The target was molybdenum cofactor biosynthesis protein D2 (MoaD2, thiamineS) from Nesterenkonia.

Target sequence: MSAETTVPDAGSTTTGAVTVRFYAGAAEAAGAEERQLPLSEGQGLDEFLSRLPELIAAPSLERVCSRSSFLVNGVRTKRETGALSPGDQLDVLPPFAGG

Starting minibinder sequence: SLHNFVLAKMFSKKTVKLMEKVMNLIREVIKRDAPGASLEFQPGKRSLLAGILGVEEKVVLKIKRMIKGMGIEVAVMEFEPGDNFNNQ

Predicted complex (target, then binder):
């Protein structure tokens, strides 16, 4: 059988998703408490968060995320150094106001 | 804040009572197992954010296990010693 088409081979088939949970005011900004969202393998947390408002059509989320803390799989993770993998859970935690 | 939760539109009295029960359970664990810790809550519709300063991870895991399946999604955020609730 010599009629088979050439299969593109350079790209990995990294189809992945991350579960994003939004708490308190972040949920109001996002319009949801939980979303399943697409992720490129090995994407940095800052890159993902920068695209998140467009991904879910929630522009107010940009300001909320700039002031939020994050957990990746329950572990406190800095935006600047964090990374996400398919199957991860990202929690978006807005800041606590001083009481 | 807790005041914003009370003033927010609530869907049912049962949800409010459940939220208060969850908060009280967390307070009891902190009082017993981490009495020097600081604790603050930010409730949402069906979710609760609990910020705890000065707590060991094992206490956080105990809290998560205790409240699992109660019908409110709870995130517990531990802060490191030297942090404050506004330093994130």
């Amino acid at each position: 059988m010599s009629a088979e088409t050439t299969v593109p081979d350079a790209g990995s088939t990294t189809t992945g998703a991350v579960t994003v949970r939004f708490y308190a005011g972040a949920a109001e900004a996002a319009g949801a408490e939980e979303r399943q969202l697409p992720l490129s393998e090995g994407q940095g947390l800052d890159e993902f968060l920068s695209r998140l408002p467009e991904l879910i059509a929630a522009p107010s989320l940009e300001r909320v995320c700039s002031r939020s803390s994050f957990l990746v799989n329950g572990v406190r993770t800095k935006r600047e150094t964090g990374a996400l993998s398919p199957g991860d859970q990202l929690d978006v935690l807005p800041p606590f106001a001083g009481g | 804040s807790l005041h914003n939760f009370v003033l927010a539109k609530m869907f049912s009295k049962k949800t409010v009572k459940l939220m208060e029960k969850v908060m009280n359970l967390i307070r009891e664990v902190i009082k017993r197992d981490a009495p020097g810790a600081s604790l603050e809550f930010q409730p949402g519709k069906r979710s609760l954010l609990a910020g705890i300063l000065g707590v060991e991870e094992k206490v956080v895991l105990k809290i998560k296990r205790m409240i699992k399946g109660m019908g409110i999604e709870v995130a517990v955020m531990e802060f490191e010693p030297g942090d404050n609730f506004n330093n994130q």

Nothing was measured experimentally; all structures and effects on binding were computed predictions.

The first variant had lysine in place of Ala75, glutamate in place of Asn86 and asparagine in place of Gln88. Ala75, on binder strand 4, had rested against target Tyr23 and Leu93; of the two loop residues, only Gln88 had a steady partner, target Pro95. Predicted affinity was lower than for the parent, the best design so far, which was replaced only when a variant surpassed it. No reliable binding pose emerged to show which mutation was responsible.

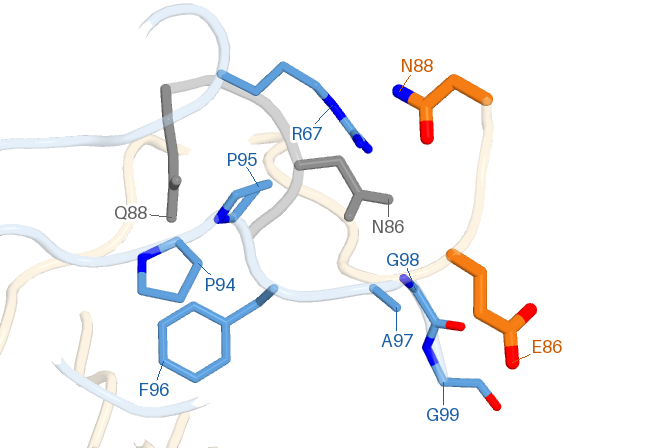
Positions 86 and 88 (old side chains gray, new glutamate and asparagine orange), overlaid on the parent's pose near target Pro95 and Phe96 (blue). Dashes in these pictures mark polar contacts in a single prediction; a bond that most other predictions lack is treated as absent in the text.

Arginine in place of Glu40, on strand 2, was combined with arginine in place of Asn86 and glutamine in place of Asn87. Glu40 had lain against target Phe96, and Asn87 had grazed target Arg76. This gave lower predicted affinity. The binder could not be placed confidently, so the charge reversal could not be singled out.

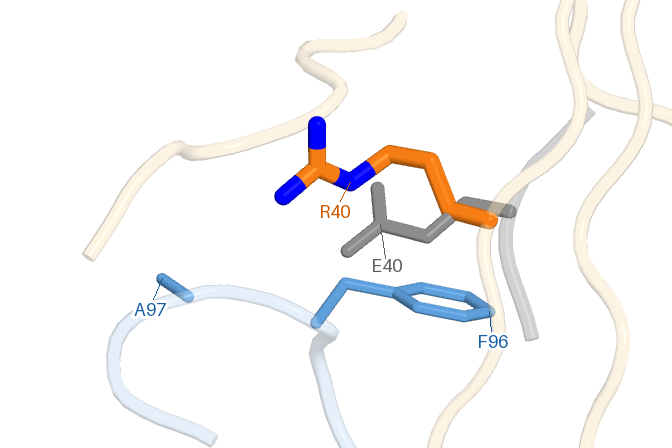
Arginine in place of Glu40, with target Phe96 and Ala97.

Lysine in place of Gly51 added a long side chain on strand 3, where the glycine had only skimmed target Phe96. Predicted affinity fell. The pose became uncertain, suggesting that this parent's interface did not readily accommodate the lysine.

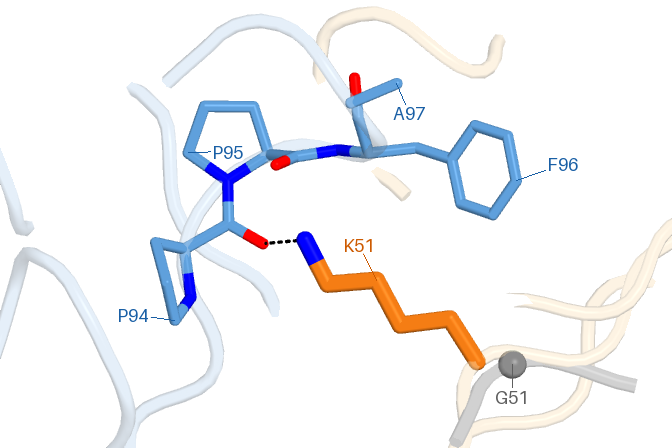
Lysine in place of Gly51, near target Pro94 to Ala97.

Another variant carried tyrosine in place of Glu40 and phenylalanine in place of Gly51, both beside target Phe96, and leucine in place of Ala75, beside target Tyr23 and Leu93. Its predicted affinity was lower. The combined bulk may have crowded the interface, although there was no dependable pose to confirm this.

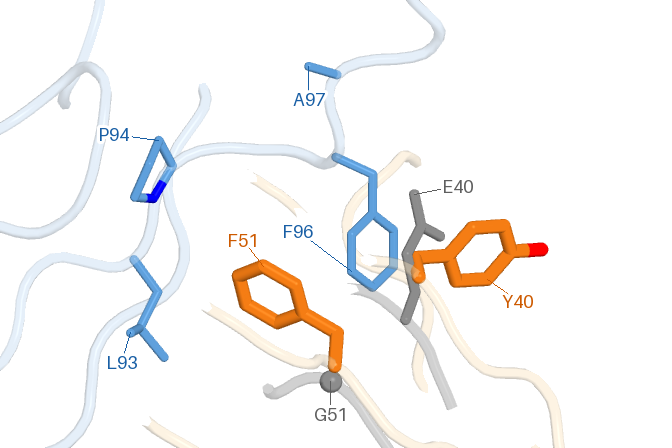
Tyrosine and phenylalanine at binder positions 40 and 51, with target Leu93 and Phe96.

Isoleucine in place of Lys9, on strand 1, and valine in place of Ile67, on helix 2, altered residues without steady target contacts. Predicted affinity was much higher, and this variant became the parent. The binder shifted, bringing its Val6 against target Phe96 and its Ala8 against target Tyr23 and Leu93, while its Arg46, Leu49 and Ala75 gave up some contacts. Ile9 merely brushed target Tyr23 and Val67 stayed clear, so the benefit was probably indirect, arising as strand 1 settled onto the hydrophobic surface. Neither mutation was tested alone.

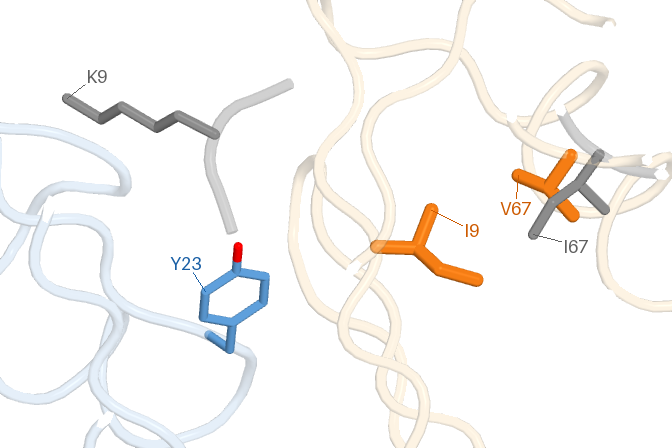
Isoleucine and valine at binder positions 9 and 67, with target Tyr23 and the old binder overlaid on the new pose.

Glutamate in place of Gln88 changed the terminal residue, which now lacked a steady partner. Predicted affinity was essentially unchanged. The glutamate found no partner either, which probably made its charge unimportant.

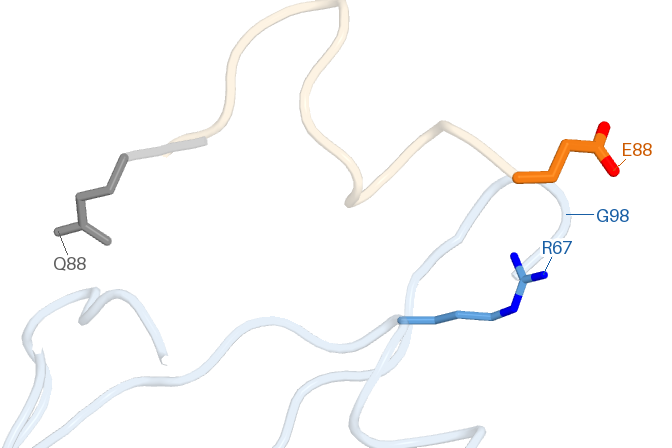
Glutamate in place of Gln88, overlaid in the variant's pose, with target Arg67 and Gly98.

Phenylalanine in place of Ala8 came with glutamine in place of Glu78 and arginine in place of the unengaged Gln88. Ala8 had nestled against target Tyr23 and Leu93, and the Glu78 backbone had hydrogen-bonded to target Arg76. Predicted affinity dropped sharply. The binder moved, none of the new residues held a contact, and its Val6 and Met10 came away from the target. Plausibly the aromatic ring was too large and displaced strand 1, though the other mutations may have contributed.

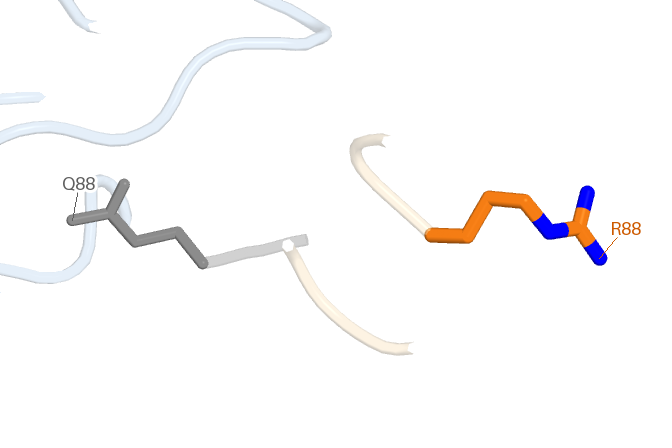
Arginine in place of Gln88, overlaid in the variant's pose, with no target residue nearby.

Lysine in place of Gly51, which still skimmed target Phe96, was then tried in the current parent. Predicted affinity was higher, and the mutation was kept. Lys51 lay against target Phe96, presumably covering the ring with its aliphatic stem. Since the same mutation had been unfavorable in the starting design, the intervening shift in pose may have made room for it.

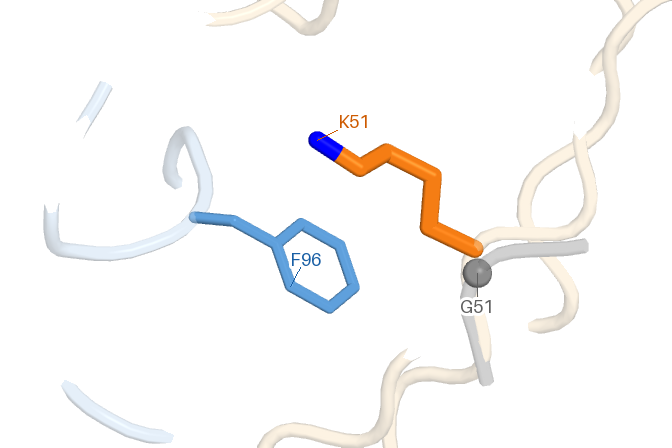
Lysine in place of Gly51, beside target Phe96.

Threonine in place of Ala8 put a branched, polar side chain where a methyl group had met target Tyr23 and Leu93. The result was a much lower predicted affinity. Thr8 retained both partners and binder Gln42 gained hydrogen bonds, but binder Val6 lost target Phe96, and binder Leu49 traded target Ala24 and Pro94 for Leu93. Together with the phenylalanine result, this suggested a tight, nonpolar site.

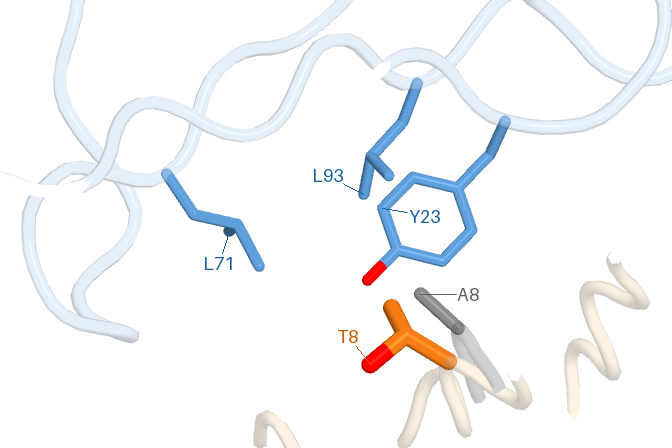
Threonine in place of Ala8, with target Tyr23, Leu71 and Leu93.

Proline in place of Gln42, a strand 2 residue lying on target Phe96, was paired with arginine in place of the free Gln88. Predicted affinity fell steeply. Pro42 hardly reached that ring, binder Ala8 lost target Leu93, and the hydrogen bond from binder Glu78 to target Arg76 disappeared. Proline lacks an amide hydrogen and may have distorted the sheet, though its effect was not isolated.

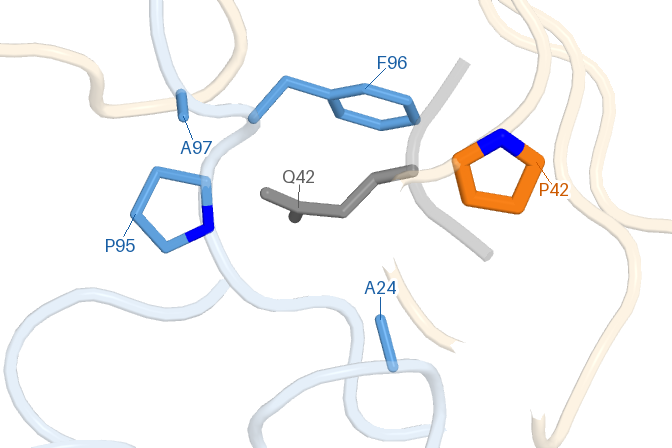
Proline in place of Gln42, with target Ala24, Pro95 and Phe96.

Next came lysine in place of Leu49 and isoleucine in place of Val76. From strand 3, Leu49 had contacted target Tyr23, Ala24, Pro94 and Phe96, whereas Val76 had grazed target Gly74. The pair gave far lower predicted affinity. No trustworthy pose remained; burying a charge among hydrophobic residues seemed the likelier cause.

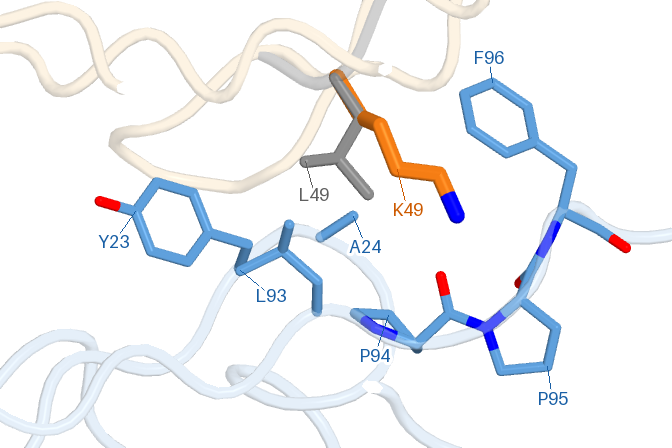
Lysine in place of Leu49, overlaid on the parent's pose among target Tyr23, Leu93 and Phe96.

A further variant had alanine in place of Val6, histidine in place of Met10 and glutamine in place of Glu40. Val6 and Glu40 had touched target Phe96, and Met10 had spanned target Arg21, Tyr23 and Glu33. Predicted affinity barely moved, and the parent stood. Ala6 lost its contact, Gln40 kept it, and His10 exchanged packing against target Glu33 for a hydrogen bond to target Glu34. Gains elsewhere, including a backbone hydrogen bond between binder Phe85 and target Phe96, may have offset the losses.

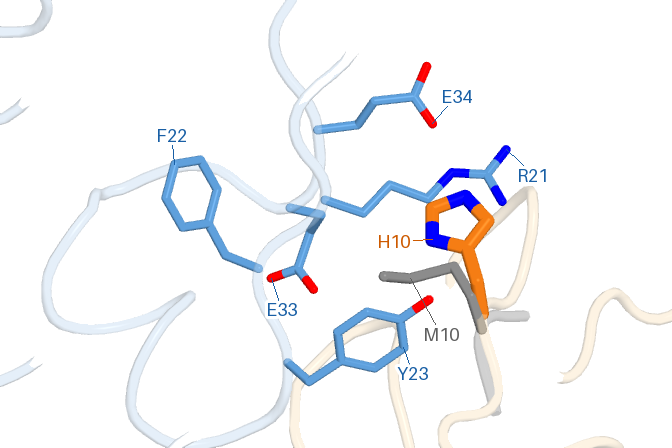
Histidine in place of Met10, with target Arg21, Tyr23, Glu33 and Glu34.

Asparagine in place of Gly54 modified a strand 3 position with no lasting target contact. Predicted affinity stayed about level, probably because the asparagine also remained outside the interface.

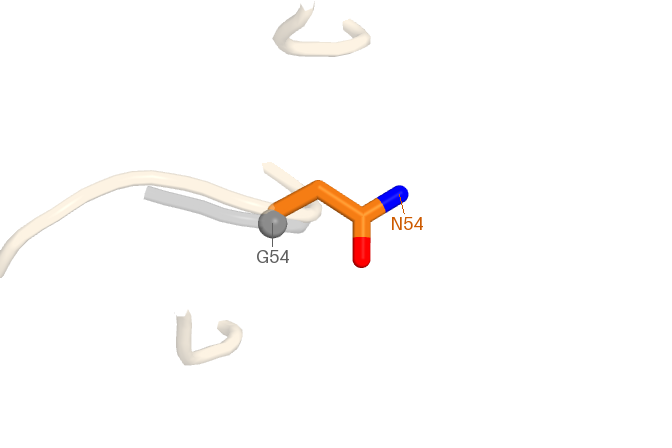
Asparagine in place of Gly54, with no target residue in range.

Isoleucine in place of Val6 added one carbon to a side chain touching target Phe96. Predicted affinity was far lower. The binder no longer had a well-defined pose, suggesting little spare room beside that ring.

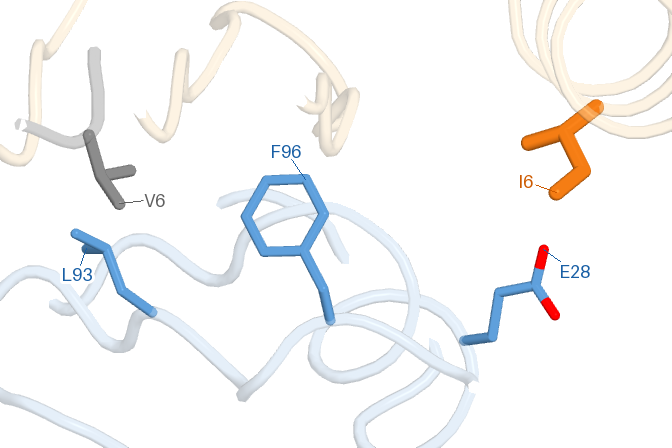
Isoleucine in place of Val6, overlaid on the parent's pose near target Leu93 and Phe96.

Isoleucine in place of Glu40, alanine in place of Leu49 and alanine in place of Phe79 were introduced together. Glu40 and Leu49 had shared target Phe96, and Phe79 had brushed target Arg76. A large fall in predicted affinity followed. Ala49 retained target Phe96 but lost the leucine's other partners, while Ile40 and Ala79 made only glancing contacts. Loss of the leucine's broad packing was a likely contributor.

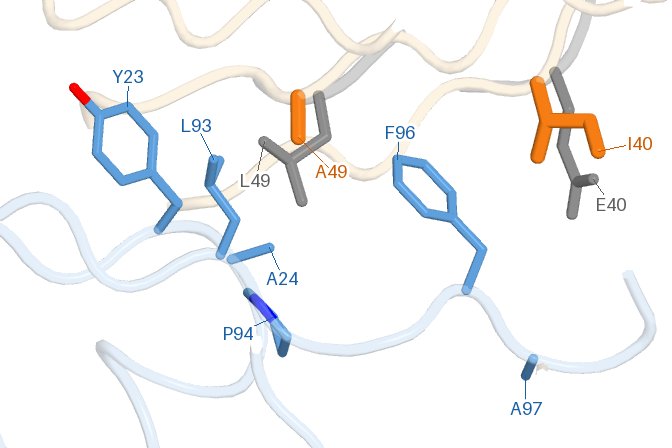
Isoleucine and alanine at binder positions 40 and 49, with target Tyr23, Pro94 and Phe96.

Methionine in place of Val6 accompanied glutamine in place of Ile9 and methionine in place of Ala75. Val6 had pressed on target Phe96, while Ile9 and Ala75 had lightly touched target Tyr23 and Leu71, respectively. Predicted affinity was much lower. Without a credible pose the cause was unclear, although crowding at position 6 would agree with the isoleucine result there.

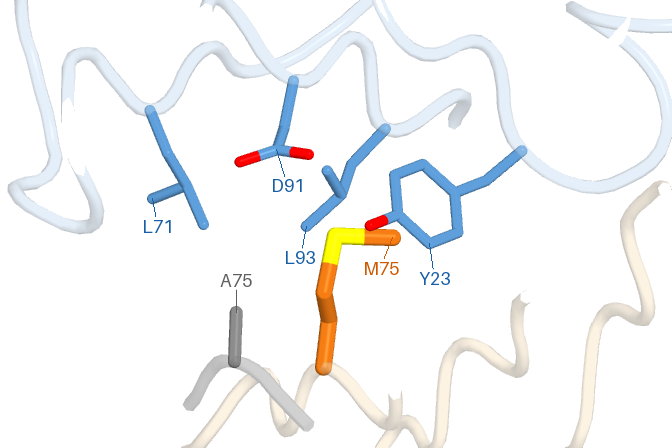
Methionine in place of Ala75, overlaid on the parent's pose near target Leu71 and Asp91.

Valine in place of Pro43 was tried with leucine in place of Ala75 and arginine in place of Asn87. Pro43 had grazed target Ala24, Ala75 had grazed target Leu71, and Asn87 had no steady partner. Predicted affinity rose, and all three mutations passed into the parent. Of the new residues, only Leu75 engaged the target, at Leu71 and Asp91. Binder Gln42 gained a hydrogen bond to the target Pro95 backbone, while binder Leu49 left target Ala24 and binder Glu73 lost its salt bridge to target Arg21. Fuller packing by Leu75 or relief of proline strain in strand 2 could explain the gain. Leu75 had also appeared in an unfavorable variant, with different companions and another parent.

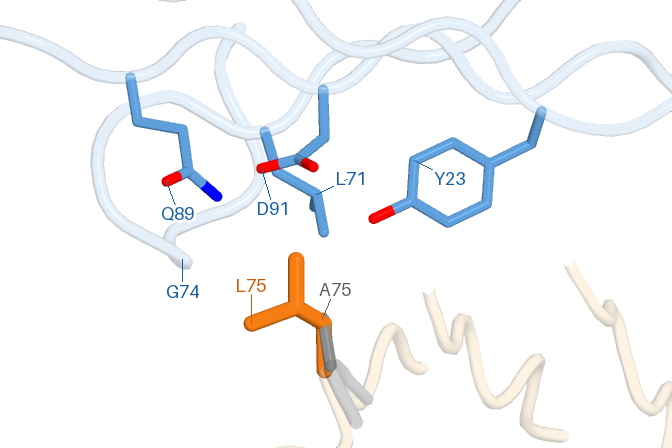
Leucine in place of Ala75, with target Tyr23, Leu71 and Asp91.

Aspartate in place of Asn84 altered a loop residue in marginal contact with target Ser69 and Arg76. Predicted affinity was about the same, so the parent was retained. Asp84 only brushed target Pro95, consistent with a peripheral role.

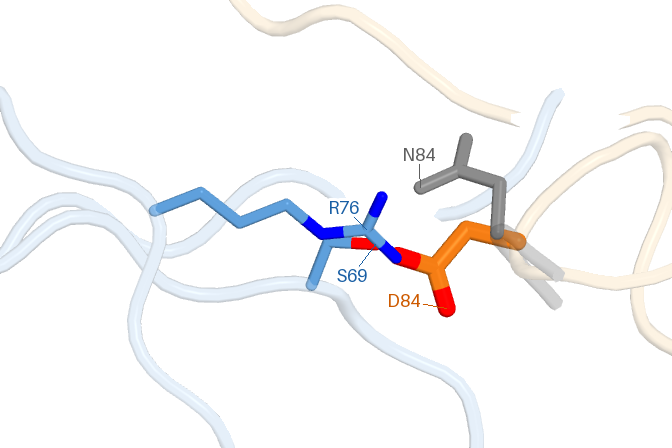
Aspartate in place of Asn84, with target Ser69 and Arg76.

The best design thus carried Ile9, Val43, Lys51, Val67, Leu75 and Arg87. It had a confidently modelled interface and much higher predicted affinity than the starting design.

Final sequence: SLHNFVLAIMFSKKTVKLMEKVMNLIREVIKRDAPGASLEFQVGKRSLLAKILGVEEKVVLKIKRMVKGMGIEVLVMEFEPGDNFNRQ

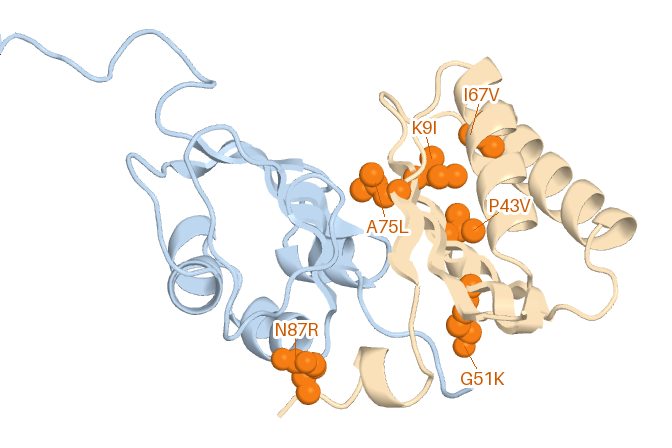
The final complex, with the target pale blue, the binder pale orange and the mutated side chains as orange spheres.

Overall, the predictions favored a binder sheet fitted closely over target Tyr23, Leu93 and Phe96. This called for a large hydrophobic residue at binder position 49, a small alanine at 8 and nothing larger than valine at 6, with the stems of binder Glu40, Gln42 and Lys51 around target Phe96. Binder Met10 covered target Arg21 and Tyr23, and binder Leu75 and Met77 extended the packing to target Leu71. Salt bridges joined binder Arg46 to target Glu33 and Glu34, and binder Asp83 to target Arg76, though neither binder residue was varied. The predictions argued against added bulk at positions 6 and 8 and, less directly, against charge or truncation at 49 and proline at 42. Single mutations at 54, 84 and 88 made little difference, whereas lysine at 51 was favored only after the pose had shifted.